Q: The target is a bacterial DUF2442 domain-containing protein: MFYKIKNVNLLSEYNLLIEFQNNVKKIYDVKPLIEKYSSFKDLINIKGLFKQVKIDKGGYGISWNDNIDLSCNTLWNEGRLI

The starting binder is a nanobody, numbered sequentially along its chain: QWQLVESGGGLVQAGGSLRLSCTASGFTFSSFIMGWYRQTAGNEREWVAFIFTNGNTIYADSVKGRFTISRDNAKNTVYLQMNSLKPEDTAVYYCAALPPGSGEVLTPDDYYWGQGTPVTVSS

Backbone model:
Amino acid sequence: MFYKIKNVNLLSEYNLLIEFQNNVKKIYDVKPLIEKYSSFKDLINIKGLFKQVKIDKGGYGISWNDNIDLSCNTLWNEGRLI
Amino acid sequence: QWQLVESGGGLVQAGGSLRLSCTASGFTFSSFIMGWYRQTAGNEREWVAFIFTNGNTIYADSVKGRFTISRDNAKNTVYLQMNSLKPEDTAVYYCAALPPGSGEVLTPDDYYWGQGTPVTVSS
Repeated sequence: MFYKIKNVNLLSEYNLLIEFQNNVKKIYDVKPLIEKYSSFKDLINIKGLFKQVKIDKGGYGISWNDNIDLSCNTLWNEGRLI
Repeated sequence: QWQLVESGGGLVQAGGSLRLSCTASGFTFSSFIMGWYRQTAGNEREWVAFIFTNGNTIYADSVKGRFTISRDNAKNTVYLQMNSLKPEDTAVYYCAALPPGSGEVLTPDDYYWGQGTPVTVSS
């Protein structure tokens, strides 16, 4: 059973505080993905894009645009517990 | 109308200590995640620390082990104890309050911000 995303707070340009529906909070650093994947480099290269993150319908992930997203499972499994 | 008022900034020699305070009014303090950011000229605000409603804390790597965030819900006050200060800690320090339930996505533009308290660490 996975937990849906309740809300997302931007701590800094590349760090996210994710709260899940079970009230667990995790920090996720997007910078490694930016360095590894070309689609994620747009988060640095396009001014304001990082701040436009949205929670996907149903809470199963987050998206910045059609090309840049992270699943709820990724955020849950790779985030640092608070 | 909500308000955040920082105090405790000033000039200190490297290796010294300062304690910042931020007193809140106009909202239910115990329900907000509280934090500190800092800003140097020409740069965006940099996250320093958060303290959660359950008392858990997280710190930026650059301050971990030297800075301690704490809160007193009875006084509506969040503190930042800054020890072993370095010249690179020189900045304007801002208190931040993260509104609960204000939307699905919160950015720093949505936070409650104080006016800042300047800290200068001389070498």

A: Nothing here is measured; all structures and effects on binding are a model's predictions.

Q: Does the binder's Phe50 to Trp variant show enhanced predicted affinity over the starting baseline?

A: No, comparable. Either ring at this CDR2 position rests against target Leu11. Binder Trp47 gains contact with target Ser12, but the baseline stays.

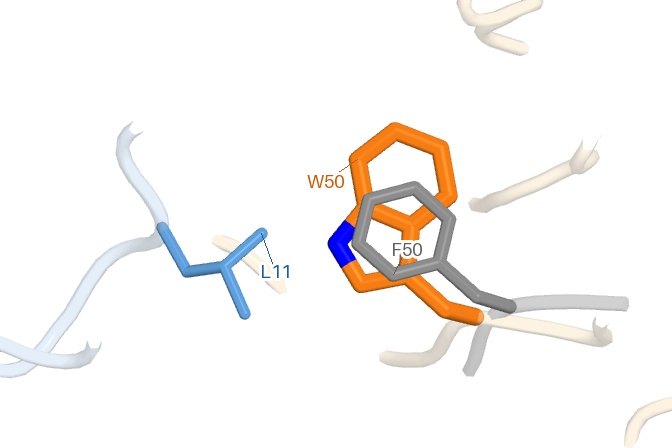
Phe50 to Trp beside target Leu11, with the old side chain gray, the new orange and the target blue. The close-ups each come from a single predicted structure, whose polar contacts are dashed; the text goes by what most predictions agree on, which may be fewer bonds.

Q: Is the variant with Phe52 to Asp and Tyr111 to Trp predicted to be the better binder?

A: No, predicted comparable, so neither is kept. In CDR2, Asp52 gives up hydrophobic contact with target Leu17 and Ile82 but forms a salt bridge with Lys25. In CDR3, Trp111 trades a hydrogen bond to the target's Leu10 backbone for one to Asn9, and touches Leu11.

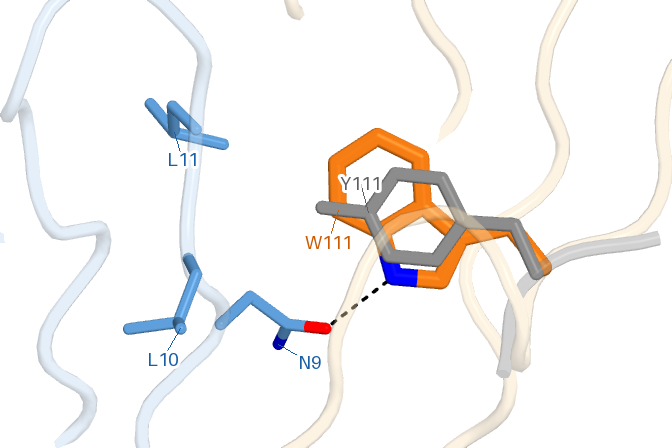
Tyr111 to Trp beside target Asn9, Leu10 and Leu11.

Q: True or false: Phe52 to Asp with Leu106 to Phe weakens binding.

A: False, predicted binding strengthens, and this becomes the baseline. Asp52 again pairs with target Lys25. In CDR3, Phe106 keeps leucine's backbone hydrogen bonds to target Val8 and Leu10 and its contact with Asn9. The ring may cover that strand better, but neither replacement is tested alone.

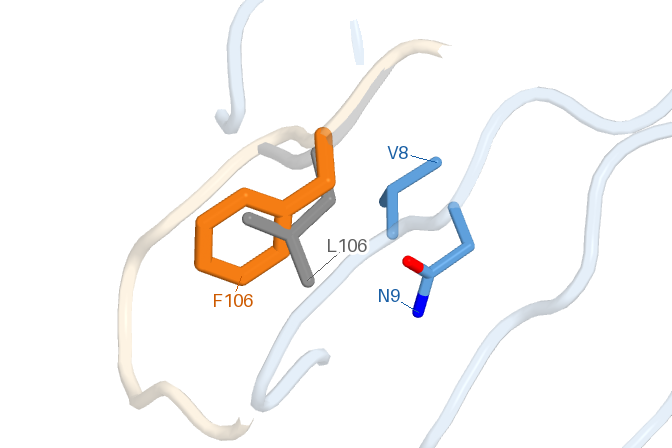
Leu106 to Phe beside target Val8 and Asn9.

Q: Is Ile58 to Met with Tyr111 to Val affinity-enhancing, affinity-reducing or neutral?

A: Neutral in the model, so the baseline stands. Met58 in CDR2 still touches target Ile27 and Ile82 but leaves Arg80, while Val111 loses tyrosine's contacts with target Asn9 and Leu10. Those contacts seem dispensable here.

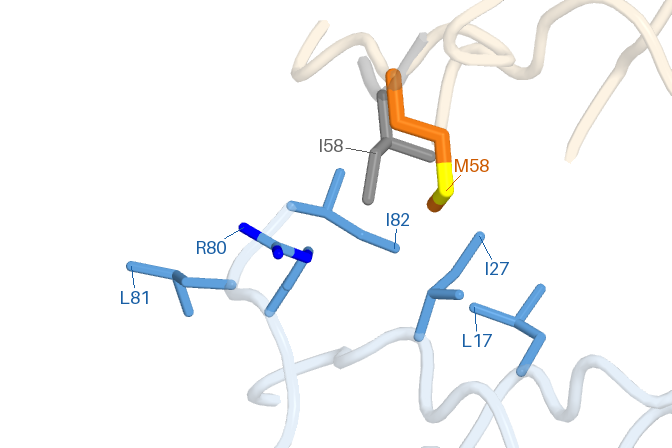
Ile58 to Met near target Ile27, Arg80 and Ile82.

Q: Would Asn54 to Asp be worth keeping?

A: Yes, predicted binding improves, and it joins the baseline. Neither residue at this CDR2 position holds a target contact, so there is no direct explanation. Elsewhere, binder residues 102 to 104 gain backbone hydrogen bonds to target Asn7.

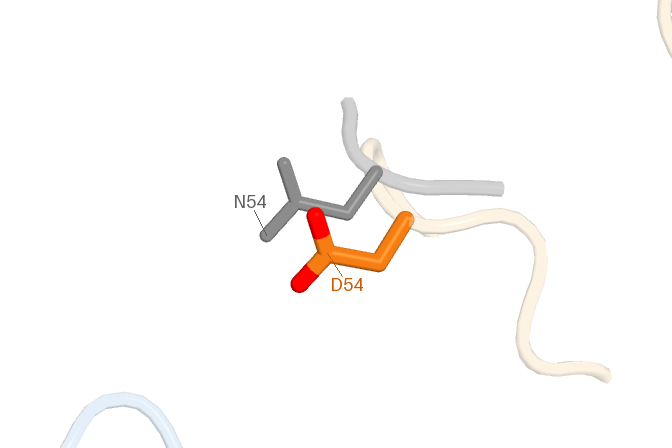
Asn54 to Asp, with no target residue close enough to draw.

Q: After Ile58 to Tyr and Ser102 to Gly, does the nanobody bind more or less avidly?

A: Much less avidly, the model suggests. Tyr58 leaves target Arg80 and reaches Leu17 and Lys25. In CDR3, Gly102 loses serine's backbone hydrogen bond to target Asn7. Ring bulk or a looser loop could be responsible.

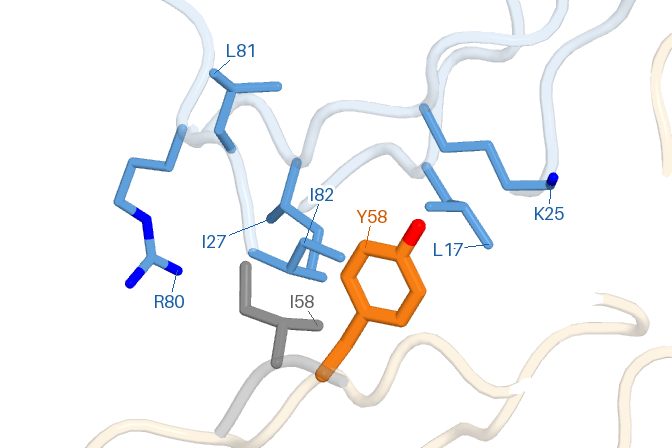
Ile58 to Tyr near target Leu17, Lys25, Ile27 and Ile82.

Q: Does Ile58 to Trp show enhanced affinity over the baseline?

A: No, predicted affinity is greatly diminished. Tryptophan keeps target Ile27 and Ile82 but exchanges Arg80 for Lys25. The methionine variant loses that same arginine contact without penalty, so ring bulk is the likelier problem.

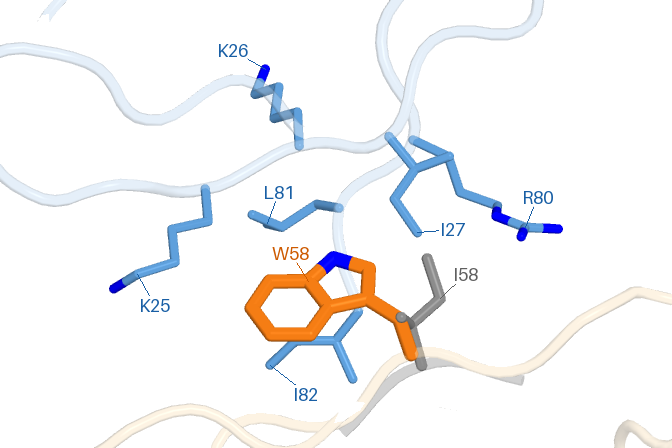
Ile58 to Trp near target Lys25, Ile27, Arg80 and Ile82.

Q: Is the Val105 to Leu variant predicted to be the better binder?

A: No, predicted far worse. This CDR3 valine nestles among target Val8, Val53, Lys54 and Ile55. Leucine reaches target Leu10 but loses Ile55, suggesting that a longer side chain fits poorly.

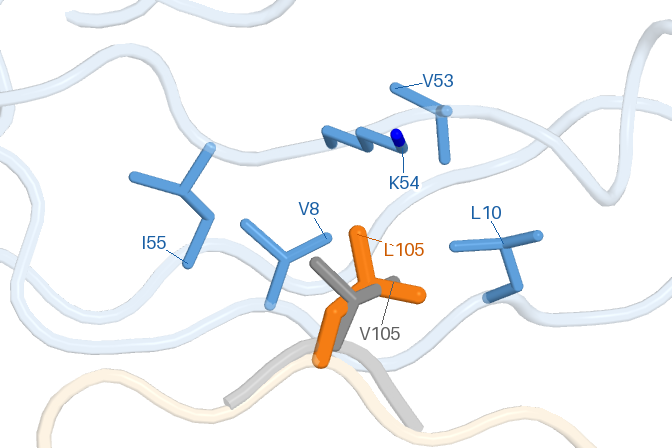
Val105 to Leu among target Val8, Leu10, Val53, Lys54 and Ile55.

Q: True or false: Gly101 to Asp with Gly103 to Arg weakens binding.

A: True, predicted binding is much weaker. Both CDR3 glycines make backbone hydrogen bonds to target Asn7, and Gly103 also bonds to target Lys6. The replacements lose these bonds, perhaps because the loop needs glycine's conformational freedom.

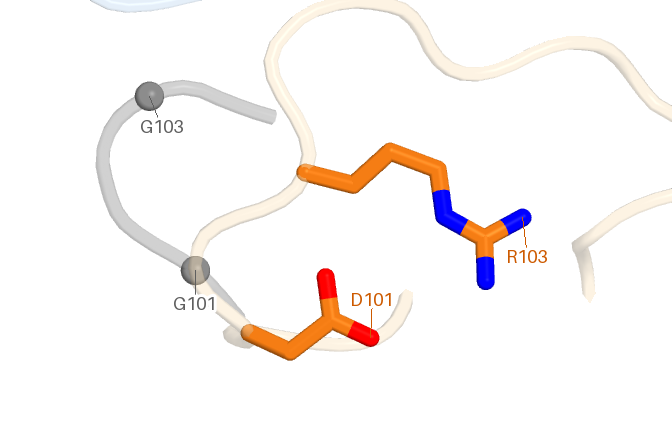
Gly101 to Asp and Gly103 to Arg, with the old binder overlaid on the new pose and no target residue close enough to draw.

Q: How would you classify the variant with Asn56 to Phe and Tyr111 to Arg?

A: Strongly affinity-reducing, by prediction. Phe56 in CDR2 loses asparagine's contact with target Ile82. Arg111 keeps the hydrogen bond to the target's Leu10 backbone but no longer lies against Asn9. Their effects cannot be separated.

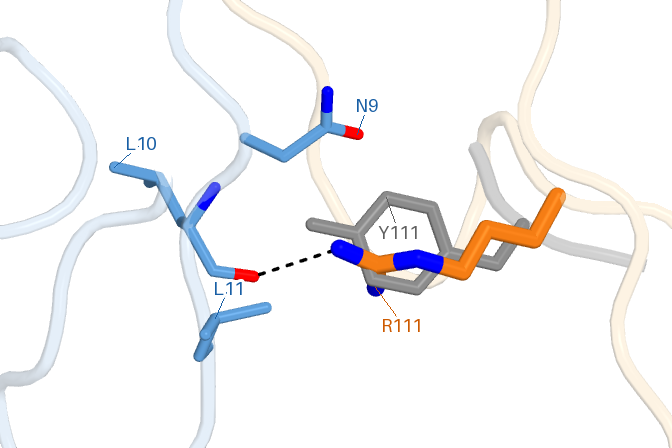
Tyr111 to Arg beside target Asn9, Leu10 and Leu11.

Q: Would Phe32 to Tyr with Ser102 to Asn be worth keeping?

A: Yes, modelled binding improves, and both enter the baseline. Asn102 retains the backbone bond to target Asn7, adds contact with Lys6 and hydrogen-bonds to Gln21. Its longer polar side chain plausibly helps. Position 32 in CDR1 has no stable target contact either way, though an indirect contribution remains possible.

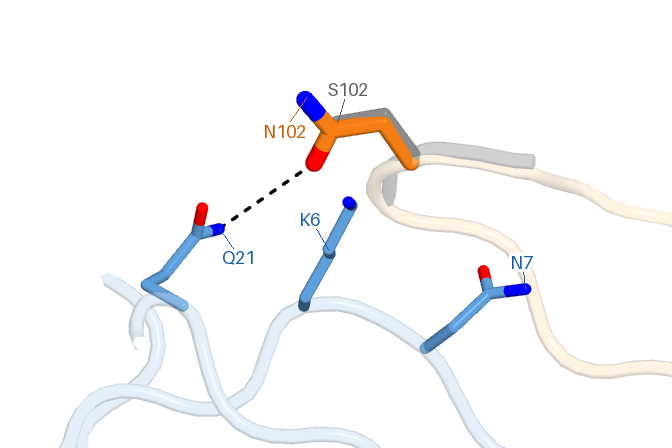
Ser102 to Asn beside target Lys6, Asn7 and Gln21.

Q: After Ile58 to Phe and Tyr111 to Trp, is binding more or less avid?

A: Less avid, in the prediction. Phe58 exchanges target Arg80 for Lys25, as the other rings do. Trp111 gains target Leu11 but loses the hydrogen bond to the Leu10 backbone. Either replacement could contribute.

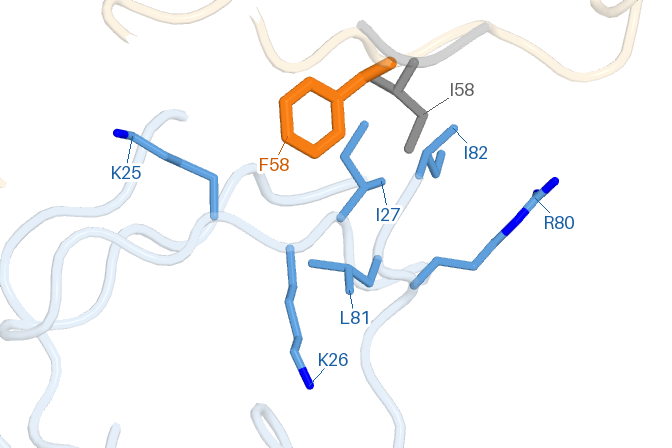
Ile58 to Phe near target Lys25, Ile27, Arg80 and Ile82.

Q: Does Val105 to Ile enhance affinity over the baseline?

A: No, computed affinity falls sharply. Isoleucine retains target Val8, Val53 and Ile55 but loses Lys54. As with leucine, one extra carbon appears to be too much for this site.

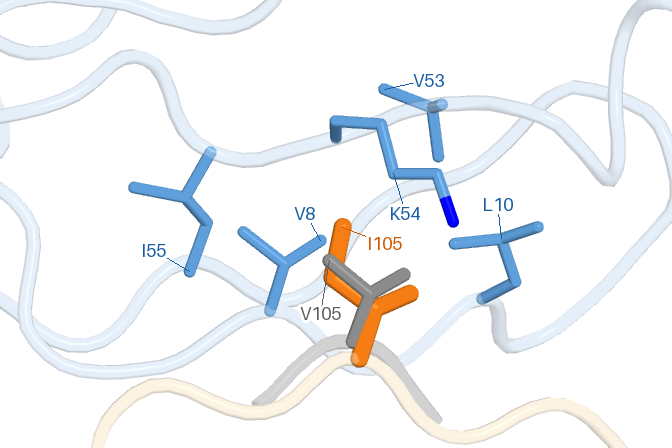
Val105 to Ile among target Val8, Leu10, Val53, Lys54 and Ile55.

Q: Is the Phe106 to Asn variant predicted to bind better?

A: No, predicted far worse. The backbone bonds to target Val8 and Leu10 persist, and asparagine adds hydrogen bonds to target Asn7 and Asn9. These apparently cannot replace the ring's packing against the strand.

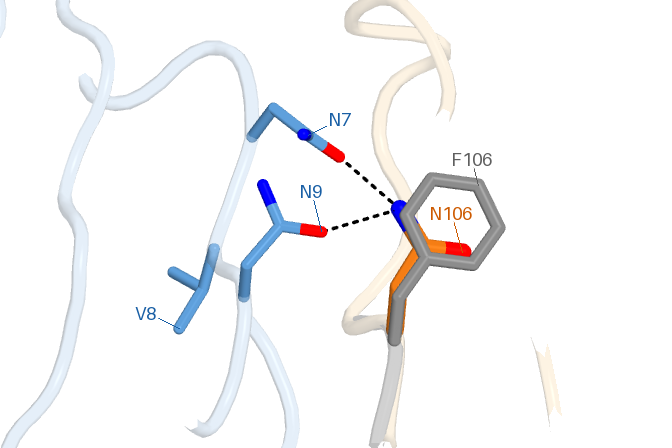
Phe106 to Asn beside target Asn7, Val8 and Asn9.

Q: True or false: Asn102 to Arg with Phe106 to Arg weakens binding.

A: True, it becomes far weaker in the model. Arg102 loses target Lys6 and Gln21, while Arg106 preserves phenylalanine's contacts. Positive charge near target Lys6 may be unfavorable, but neither replacement is isolated.

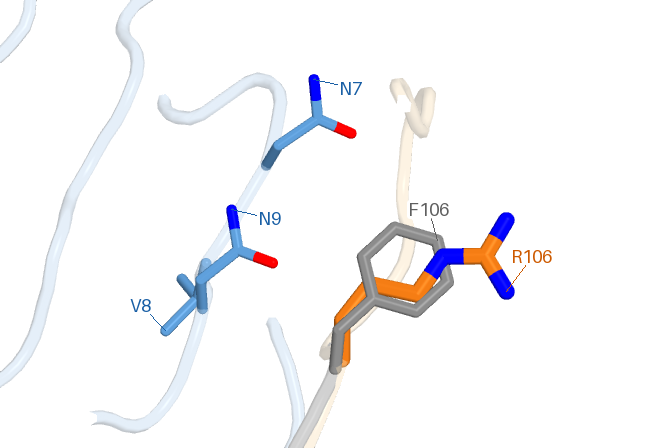
Phe106 to Arg beside target Asn7, Val8 and Asn9.

Q: Is Asn102 to Tyr with Thr107 to Tyr enhancing, reducing or neutral?

A: Strongly reducing for predicted affinity. Tyr102 loses the hydrogen bond to target Gln21. In CDR3, Tyr107 presses against target Leu10 and Lys51, which threonine only grazes, and bonds to the target backbone at Lys51 and Val53. Binder Ile33, Phe50 and Tyr59 lose contacts, which may offset those gains.

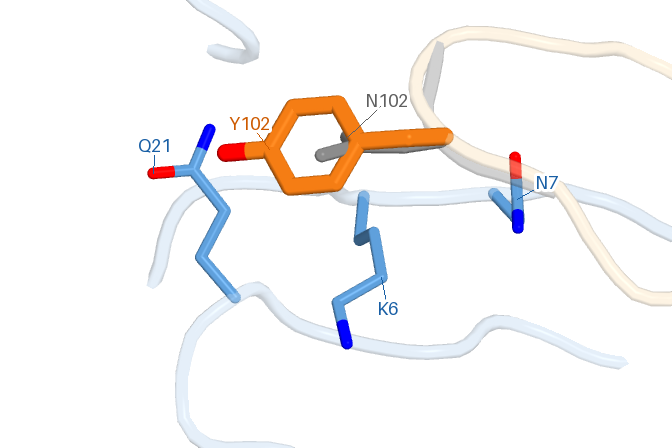
Asn102 to Tyr beside target Lys6, Asn7 and Gln21.

Q: Would Leu98 to Ser with Glu104 to Ile, both in CDR3, be worth keeping?

A: No, predicted binding declines steeply. Ser98 replaces leucine's packing against target Asn9 with a hydrogen bond. Ile104 keeps the backbone bonds to target Asn7 and Val8 but removes a negative charge. Either loss might matter.

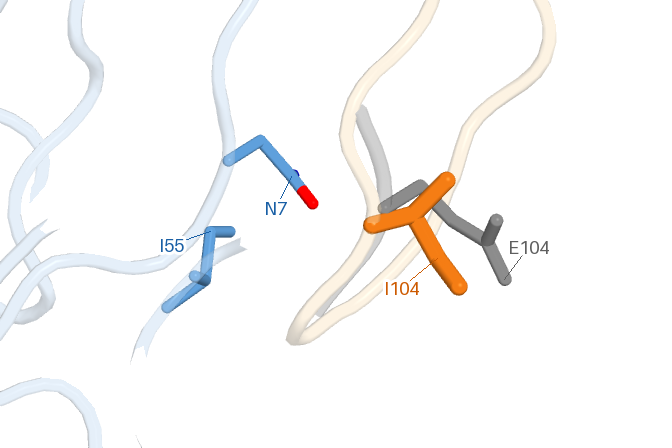
Glu104 to Ile beside target Asn7 and Ile55.

Q: After Gly101 to Thr, does the nanobody bind more or less avidly?

A: Far less avidly, by prediction. Threonine touches and hydrogen-bonds to target Asn7, but glycine's backbone bond is gone, and binder Ile33, Trp47 and Phe50 lose contacts. A side chain here may shift how the binder sits.

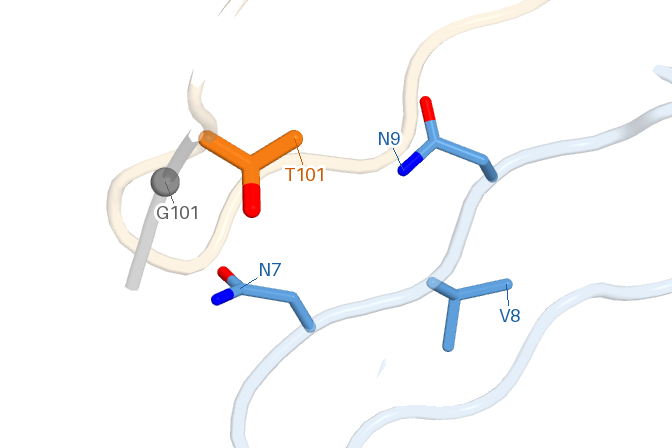
Gly101 to Thr beside target Asn7, Val8 and Asn9.

Q: Which design is best overall?

A: The baseline carrying Phe32 to Tyr, Phe52 to Asp, Asn54 to Asp, Ser102 to Asn and Leu106 to Phe. It is predicted to bind far better than the start, with a confidently modelled interface.

Its sequence is: QWQLVESGGGLVQAGGSLRLSCTASGFTFSSYIMGWYRQTAGNEREWVAFIDTDGNTIYADSVKGRFTISRDNAKNTVYLQMNSLKPEDTAVYYCAALPPGNGEVFTPDDYYWGQGTPVTVSS

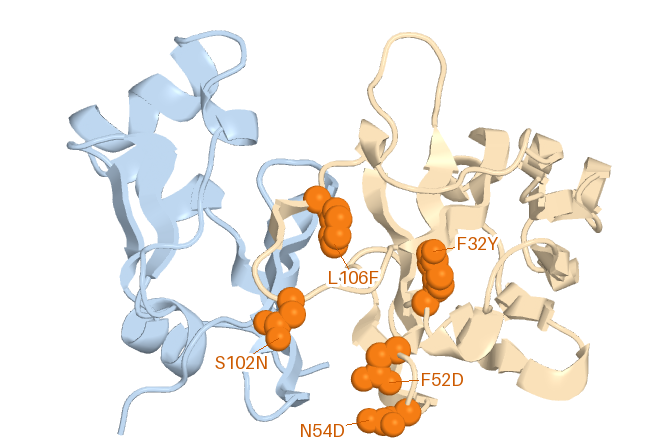
The final complex, with the target pale blue, the binder pale orange and the replaced side chains as orange spheres.

Q: What does this target want from a binder?

A: The predictions favor a CDR3 whose backbone hydrogen-bonds along the target strand from Lys6 to Leu10. In that binder loop they favor glycine at 101 and 103, asparagine at 102 reaching target Gln21, compact valine at 105, and phenylalanine at 106 over target Asn9.

In CDR2 they favor aspartate at 54 and a nonaromatic hydrophobic residue at 58 against target Ile27 and Ile82. Aspartate at 52 pairs with target Lys25, though its benefit, like several others, is seen only in combination.

They argue against rings at binder position 58, larger residues at 105, side chains at 101, and trading the packing at 106 for extra hydrogen bonds.